User: How can a binder cover a site where greasy side chains lie beside amides, an acid and exposed backbone, all costly to strip of water? My target is excisionase from Pseudomonadota, and every edit is to a 94-residue minibinder.

Target: MNQPNLPPVVVVPARYVLLPLANAITGYTVKAMERKIERGDWIEGKVWRRAPDGHIMIDIQGYQRWVENL

Starting binder: SLEEQEAINAGKTEDQLKFSLQPLIAWRARFAKASAEWQAGLIKEMNENGAGEKQRAKAYAQFKAAKDSIEDLGRRIESRKKFVAEKRAARLAQ

Predicted starting complex, target first:
């Protein structure tokens, strides 16, 4: 069977994920996460960063620390 | 690290500790669900494609890492509950 039955992009050891996958893990919509980034609720370099191609990536460990300290 | 987080938590109020408790529980549940779905899909893919012993061993090492991370989250949740109980007890003793 050639249809990829790929696991979700979430590789559990993976530290950085793109916003669509971050939505699935965190429960925040992509728009909600963009708003948190825009407003400074999520600090660049701690919760998110730009990939070299310009896409936003969520630092899963950074997100966890943010949740722990709400 | 959990030790670092416990140092931070020691300086928090009961209400501050409680505020994050349900969000942290929800995060663990979502992470565990995503991990389980990923593992099931990878196992199915490896079986369908006849993955070799090395490929399977690598996958199962990653599964163990996921399990360890989920257990660490569990420890963080239980640690927070203990701080809540300690702050509550101290408040009631006043």
């Amino acid at each position: 069977m050639n249809q990829p039955n790929l696991p979700p992009v979430v590789v559990v050891p993976a530290r950085y994920v793109l916003l669509p996958l971050a939505n699935a893990i965190t429960g925040y919509t992509v728009k909600a996460m963009e708003r948190k980034i825009e407003r400074g609720d999520w600090i660049e370099g701690k919760v998110w960063r730009r990939a070299p191609d310009g896409h936003i990536m969520i630092d899963i460990q950074g997100y966890q620390r943010w949740v722990e300290n709400l | 690290s959990l030790e670092e987080q416990e140092a931070i938590n020691a300086g928090k109020t009961e209400d501050q500790l409680k505020f994050s408790l349900q969000p942290l529980i929800a995060w663990r549940a979502r992470f565990a669900k995503a991990s389980a779905e990923w593992q099931a899909g990878l196992i199915k893919e490896m079986n369908e494609n006849g993955a070799g012993e090395k490929q399977r061993a690598k996958a199962y090492a990653q599964f163990k890492a996921a399990k360890d991370s989920i257990e660490d989250l569990g420890r963080r949740i239980e640690s927070r509950k203990k701080f809540v109980a300690e702050k509550r007890a101290a408040r009631l003793a006043q």

Expert: In general, it has to fit the nonpolar surface while leaving polar groups with partners. The structures and outcomes I describe are computed predictions, plausible but untested by experiment.

User: If W38->Y were the only difference from the start, our reference, would binding remain the same?

Expert: No, it is predicted to fall sharply. The binder's W38, in helix 2, rests against the target's V11, V12 and P13. With tyrosine, no reliable binding arrangement emerges; its smaller, hydroxyl-bearing ring may cover this nonpolar stretch less well.

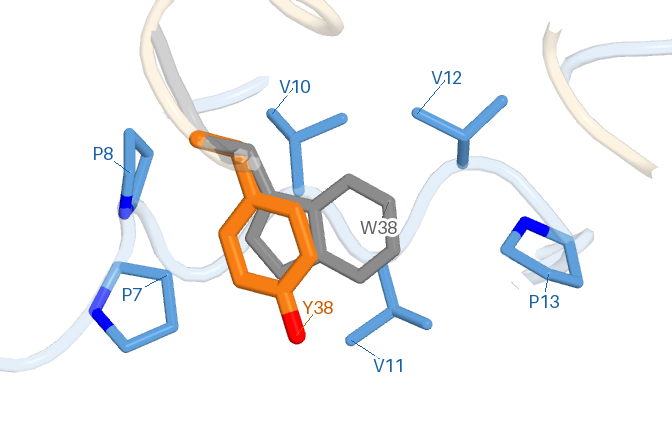
W38->Y overlaid on the reference pose, with the old side chain gray, the new one orange and target residues, including V11, V12 and P13, blue. Dashes in these pictures mark polar contacts in a single prediction; the description keeps to bonds found in a majority of the models.

User: Could K44->Y weaken the interaction?

Expert: Yes, a large loss is predicted. The binder's K44, in helix 2, has no lasting contact with the target, so the contacts don't explain why this design's placement becomes uncertain.

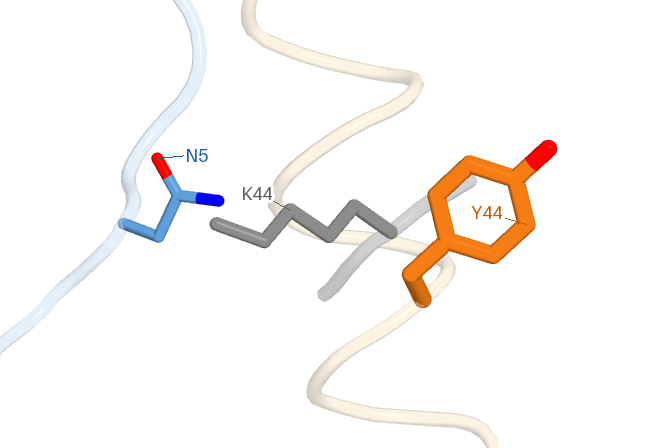
K44->Y overlaid on the reference pose, near target N5.

User: What is the net effect of R30->L?

Expert: A large loss in predicted binding. From helix 2, the binder's R30 lies along target I25, T26 and G27. The leucine design has no dependable pose, perhaps because a shorter, branched side chain cannot span that stretch.

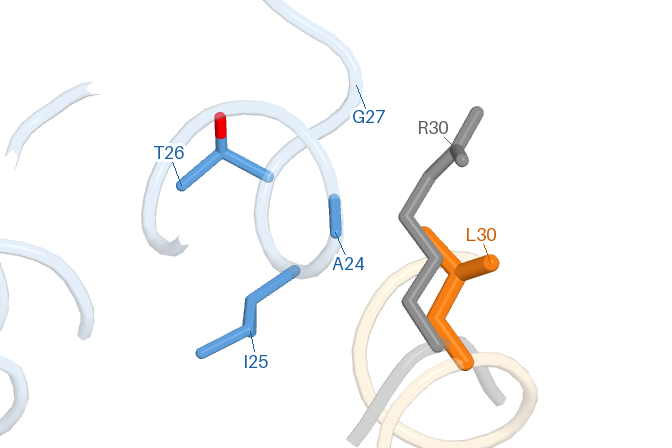
R30->L overlaid on the reference pose, beside target I25, T26 and G27.

User: I need a binder at least as good as the reference. Does Q5->M clear that bar?

Expert: No, it is predicted to fall far short. The binder's Q5, in helix 1, touches target E68 and hydrogen-bonds to target N69. Methionine lacks the amide for that bond, which may be why the design isn't placed convincingly.

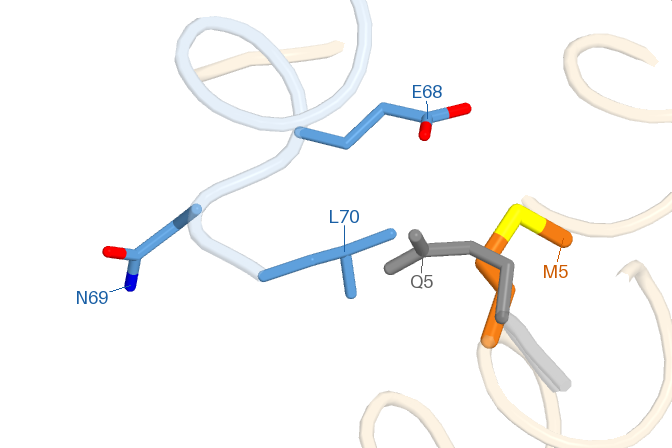
Q5->M beside target E68, N69 and L70.

User: Is R76->L an upgrade?

Expert: No, it's a major predicted downgrade. The binder's R76, in helix 3, leans on target E68 and forms a salt bridge with it. Leucine cannot pair with an acid, a plausible reason the complex becomes uncertain.

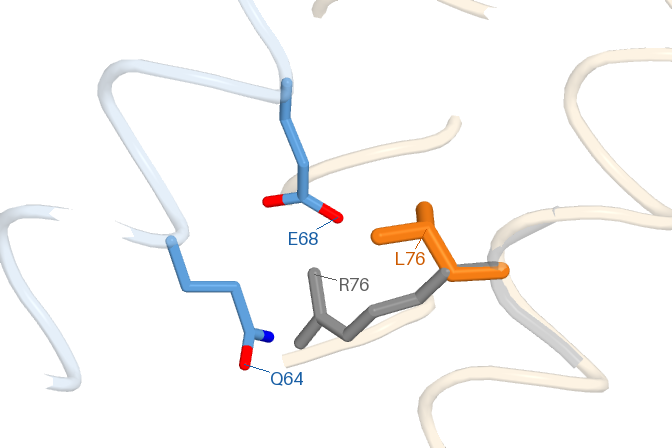
R76->L overlaid on the reference pose, near target Q64 and E68.

User: With only K12->H changed, would binding stay the same?

Expert: No, it is expected to drop steeply. From a loop, the binder's K12 hydrogen-bonds to the target's E68 backbone and to its N69. Histidine gives no trustworthy pose; being shorter and mostly neutral, it may miss those partners.

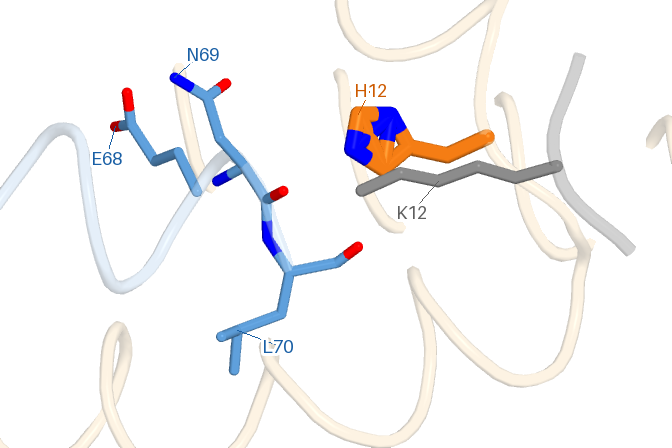
K12->H beside target E68, N69 and L70.

User: Could G52->S together with Q62->G weaken the interaction?

Expert: Unlikely; the pair is predicted to strengthen it, and this design becomes the reference. Binder position 52, in a loop, has no persistent target contact before or after. In helix 3, the binder's Q62 only grazes target P13, and glycine gives that up. The contacts don't explain the gain, and neither edit can be credited alone.

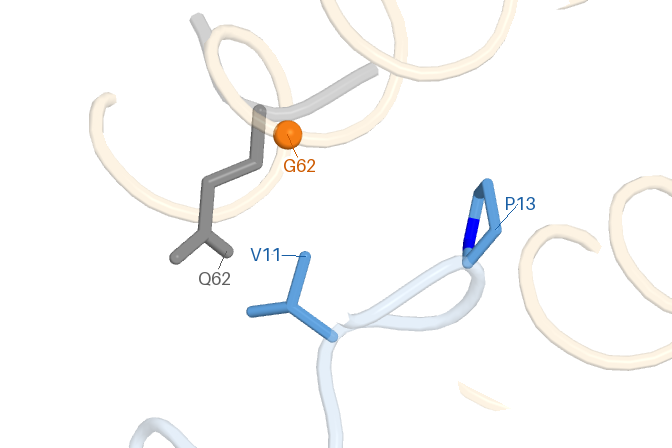
Q62->G near target V11 and P13.

User: What is the net effect of R30->L on this new reference?

Expert: Again a large predicted loss. Arginine still lines target I25, T26 and G27, and leucine again leaves the pose unresolved, suggesting the same need for arginine's reach or polar tip.

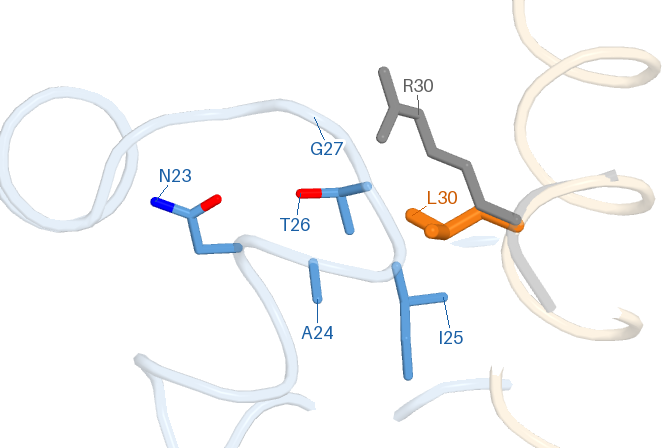
R30->L overlaid on the reference pose, beside target N23 through G27.

User: Does S20->E at least match the reference?

Expert: No, its predicted binding is far weaker. The binder's S20, in helix 2, nestles against target E68 and hydrogen-bonds to the backbone of target V67 and L70. Glutamate yields no credible arrangement, plausibly because it is bulkier and its side chain cannot donate a bond to backbone carbonyls.

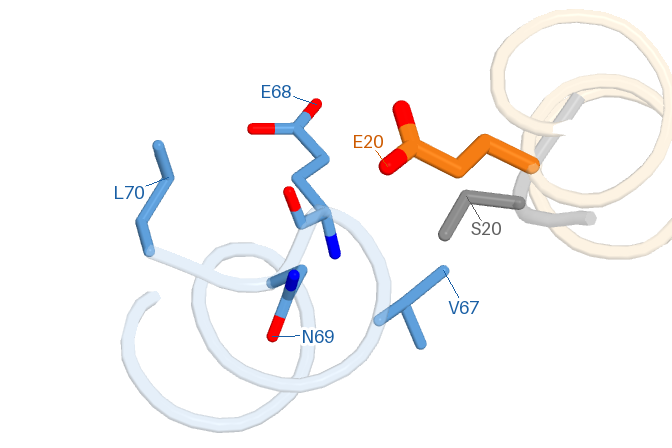
S20->E beside target V67, E68 and L70.

User: Is S20->I an upgrade?

Expert: No, it's a severe predicted downgrade, with no clear placement. Isoleucine removes serine's hydroxyl and probably crowds the same polar backbone with branched hydrocarbon.

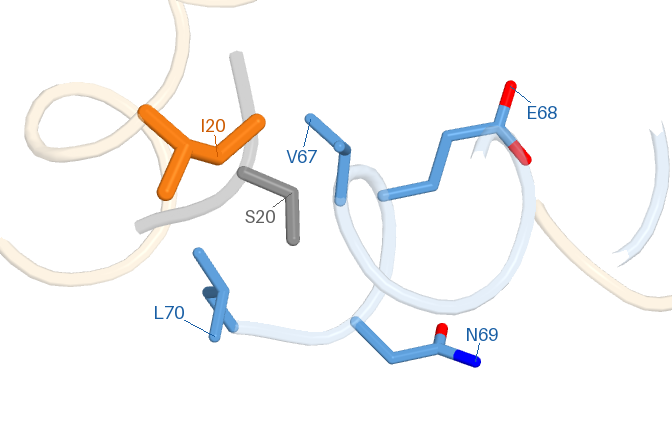
S20->I beside target V67, E68 and L70.

User: If W27->A were the only difference, would binding hold steady?

Expert: No, it is predicted to decrease greatly. The binder's W27, in helix 2, covers a hydrophobic patch formed by target I25, I60 and Y63. Alanine's methyl group probably leaves that patch unfilled, and no reliable complex emerges.

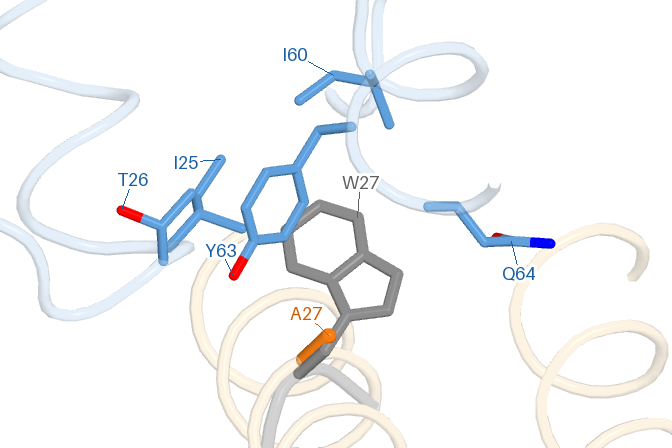
W27->A overlaid on the reference pose, facing target I25, I60 and Y63.

User: Could W27->F weaken the interaction?

Expert: Unlikely; it is predicted to strengthen it greatly, making this the reference. Phenylalanine keeps the contacts with target I25, I60 and Y63 and also meets target Q64. The binder shifts, losing hydrogen bonds from its K12 and S20 to the target backbone at E68 and L70, respectively. The smaller ring may seat well enough to outweigh those losses.

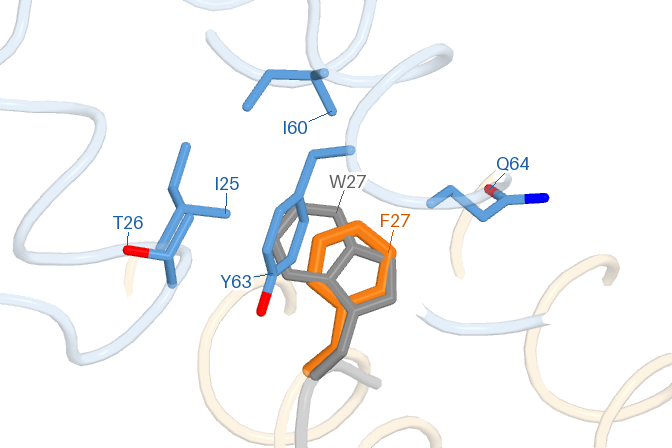
W27->F among target I25, I60, Y63 and Q64.

User: What is the net effect of R30->M with L73->N?

Expert: A heavy loss in predicted binding, with the pose in doubt. Methionine replaces the arginine lying along target I25, T26 and G27, while polar asparagine replaces a helix 3 leucine resting on target Q64. The R30->L designs make the first edit suspect, but either or both could be responsible.

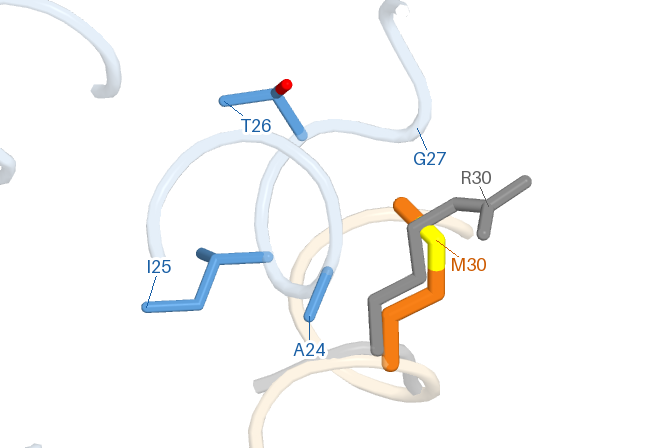
R30->M overlaid on the reference pose, beside target I25, T26 and G27.

User: Does P23->E clear the bar set by the reference?

Expert: Yes, it roughly matches it in predicted binding, though it isn't carried forward. Either residue at this helix 2 position touches target L70. As the binder shifts, its K12 meets target N69 and its R80 gains a salt bridge to target E68, but its S20 loses contacts with target V67 and E68. These changes may cancel.

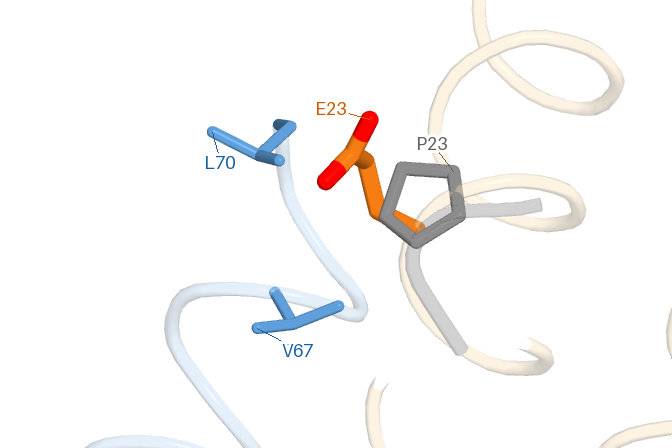
P23->E near target V67 and L70.

User: Is S69->Y an upgrade?

Expert: Yes, it's a predicted upgrade and becomes the reference. The binder's S69, in helix 3, merely brushes target V12. Tyrosine reaches target I60 and Q64 and hydrogen-bonds to the latter, so a ring with a polar tip seems to suit this mixed surface. The binder's K12 also regains its bond to the target's E68 backbone.

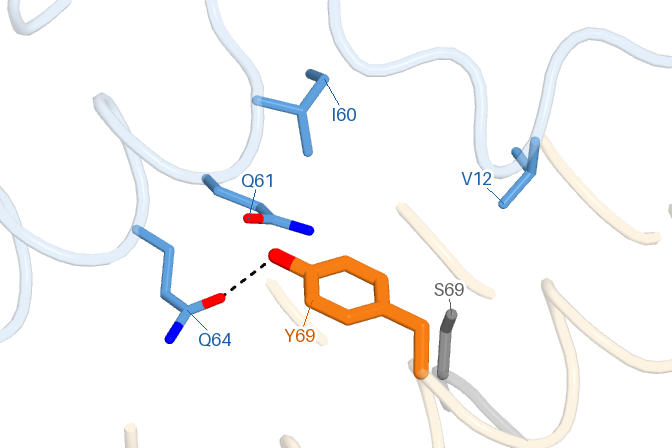
S69->Y among target V12, I60, Q61 and Q64.

User: Would binding remain the same with just S20->Q?

Expert: No, it is predicted to decrease. The binder's S20 now hydrogen-bonds to the backbone of target V67, E68 and L70. Glutamine lies against target E68, N69 and L70 but keeps only the L70 bond, and the binder's L24 loses touch with target V67. The longer side chain may hold helix 2 away.

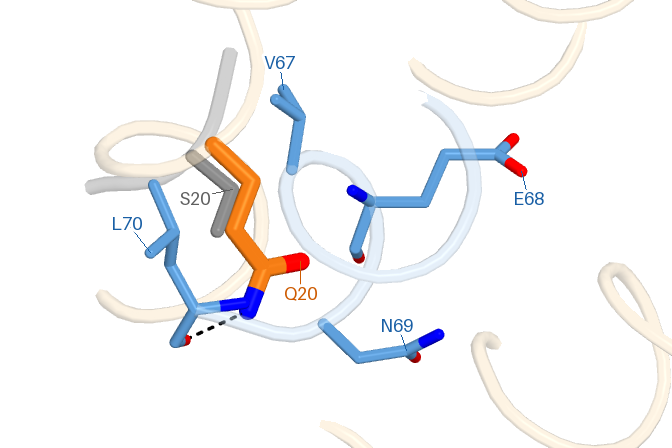
S20->Q beside target V67 through L70.

User: Could W38->L with Y69->F weaken the interaction?

Expert: Unlikely; predicted binding stays similar, and the reference is retained. The binder's W38 now only skims target V9, whereas leucine contacts target V12 and L21. Phenylalanine still meets target I60 and Q64 but loses the hydrogen bond, and the binder's R76 adds packing against target E68. A gain may offset a loss, or both edits may matter little.

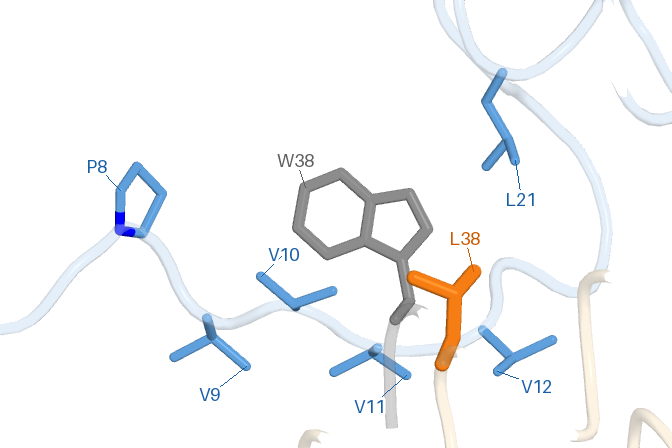
W38->L near target V9, V12 and L21.

User: Which design is best overall?

Expert: The one carrying G52->S, Q62->G, W27->F and S69->Y. It is predicted to bind far better than the start, with a confidently modelled interface.

Final binder: SLEEQEAINAGKTEDQLKFSLQPLIAFRARFAKASAEWQAGLIKEMNENGASEKQRAKAYAGFKAAKDYIEDLGRRIESRKKFVAEKRAARLAQ

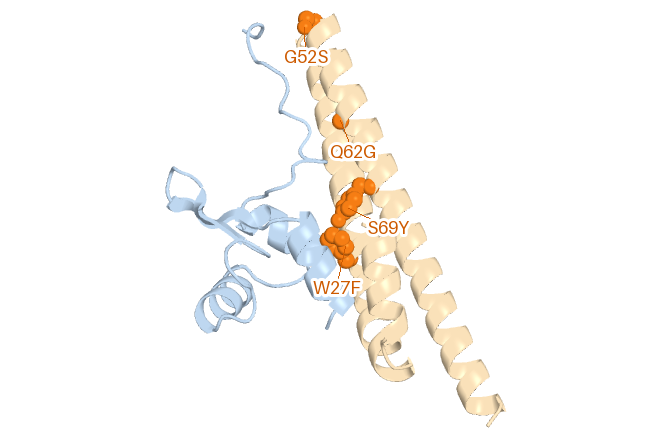
The final complex, with the target pale blue, the binder pale orange and side chains that differ from the start as orange spheres.

User: What does this target want from a binder?

Expert: The predictions favor aromatic rings over the target's I25, I60, Y63 and Q64. At binder position 27, phenylalanine beats tryptophan, while alanine appears too small. At 69, tyrosine beats serine, though its hydroxyl isn't shown to be essential. The binder's F31 adds to this cover, and its F19, P23 and L24 supply nonpolar contact around target V67 and L70.

They also favor polar partners for the target's V67 through L70: from the binder, a small hydrogen-bond donor at 20, glutamine at 5, lysine at 12, and arginine at 76 to pair with target E68. The binder's R30 is best kept along target I25 through G27. The predictions argue against larger side chains at binder position 20, removing the ring at 27, and trading those polar partners for hydrophobic ones.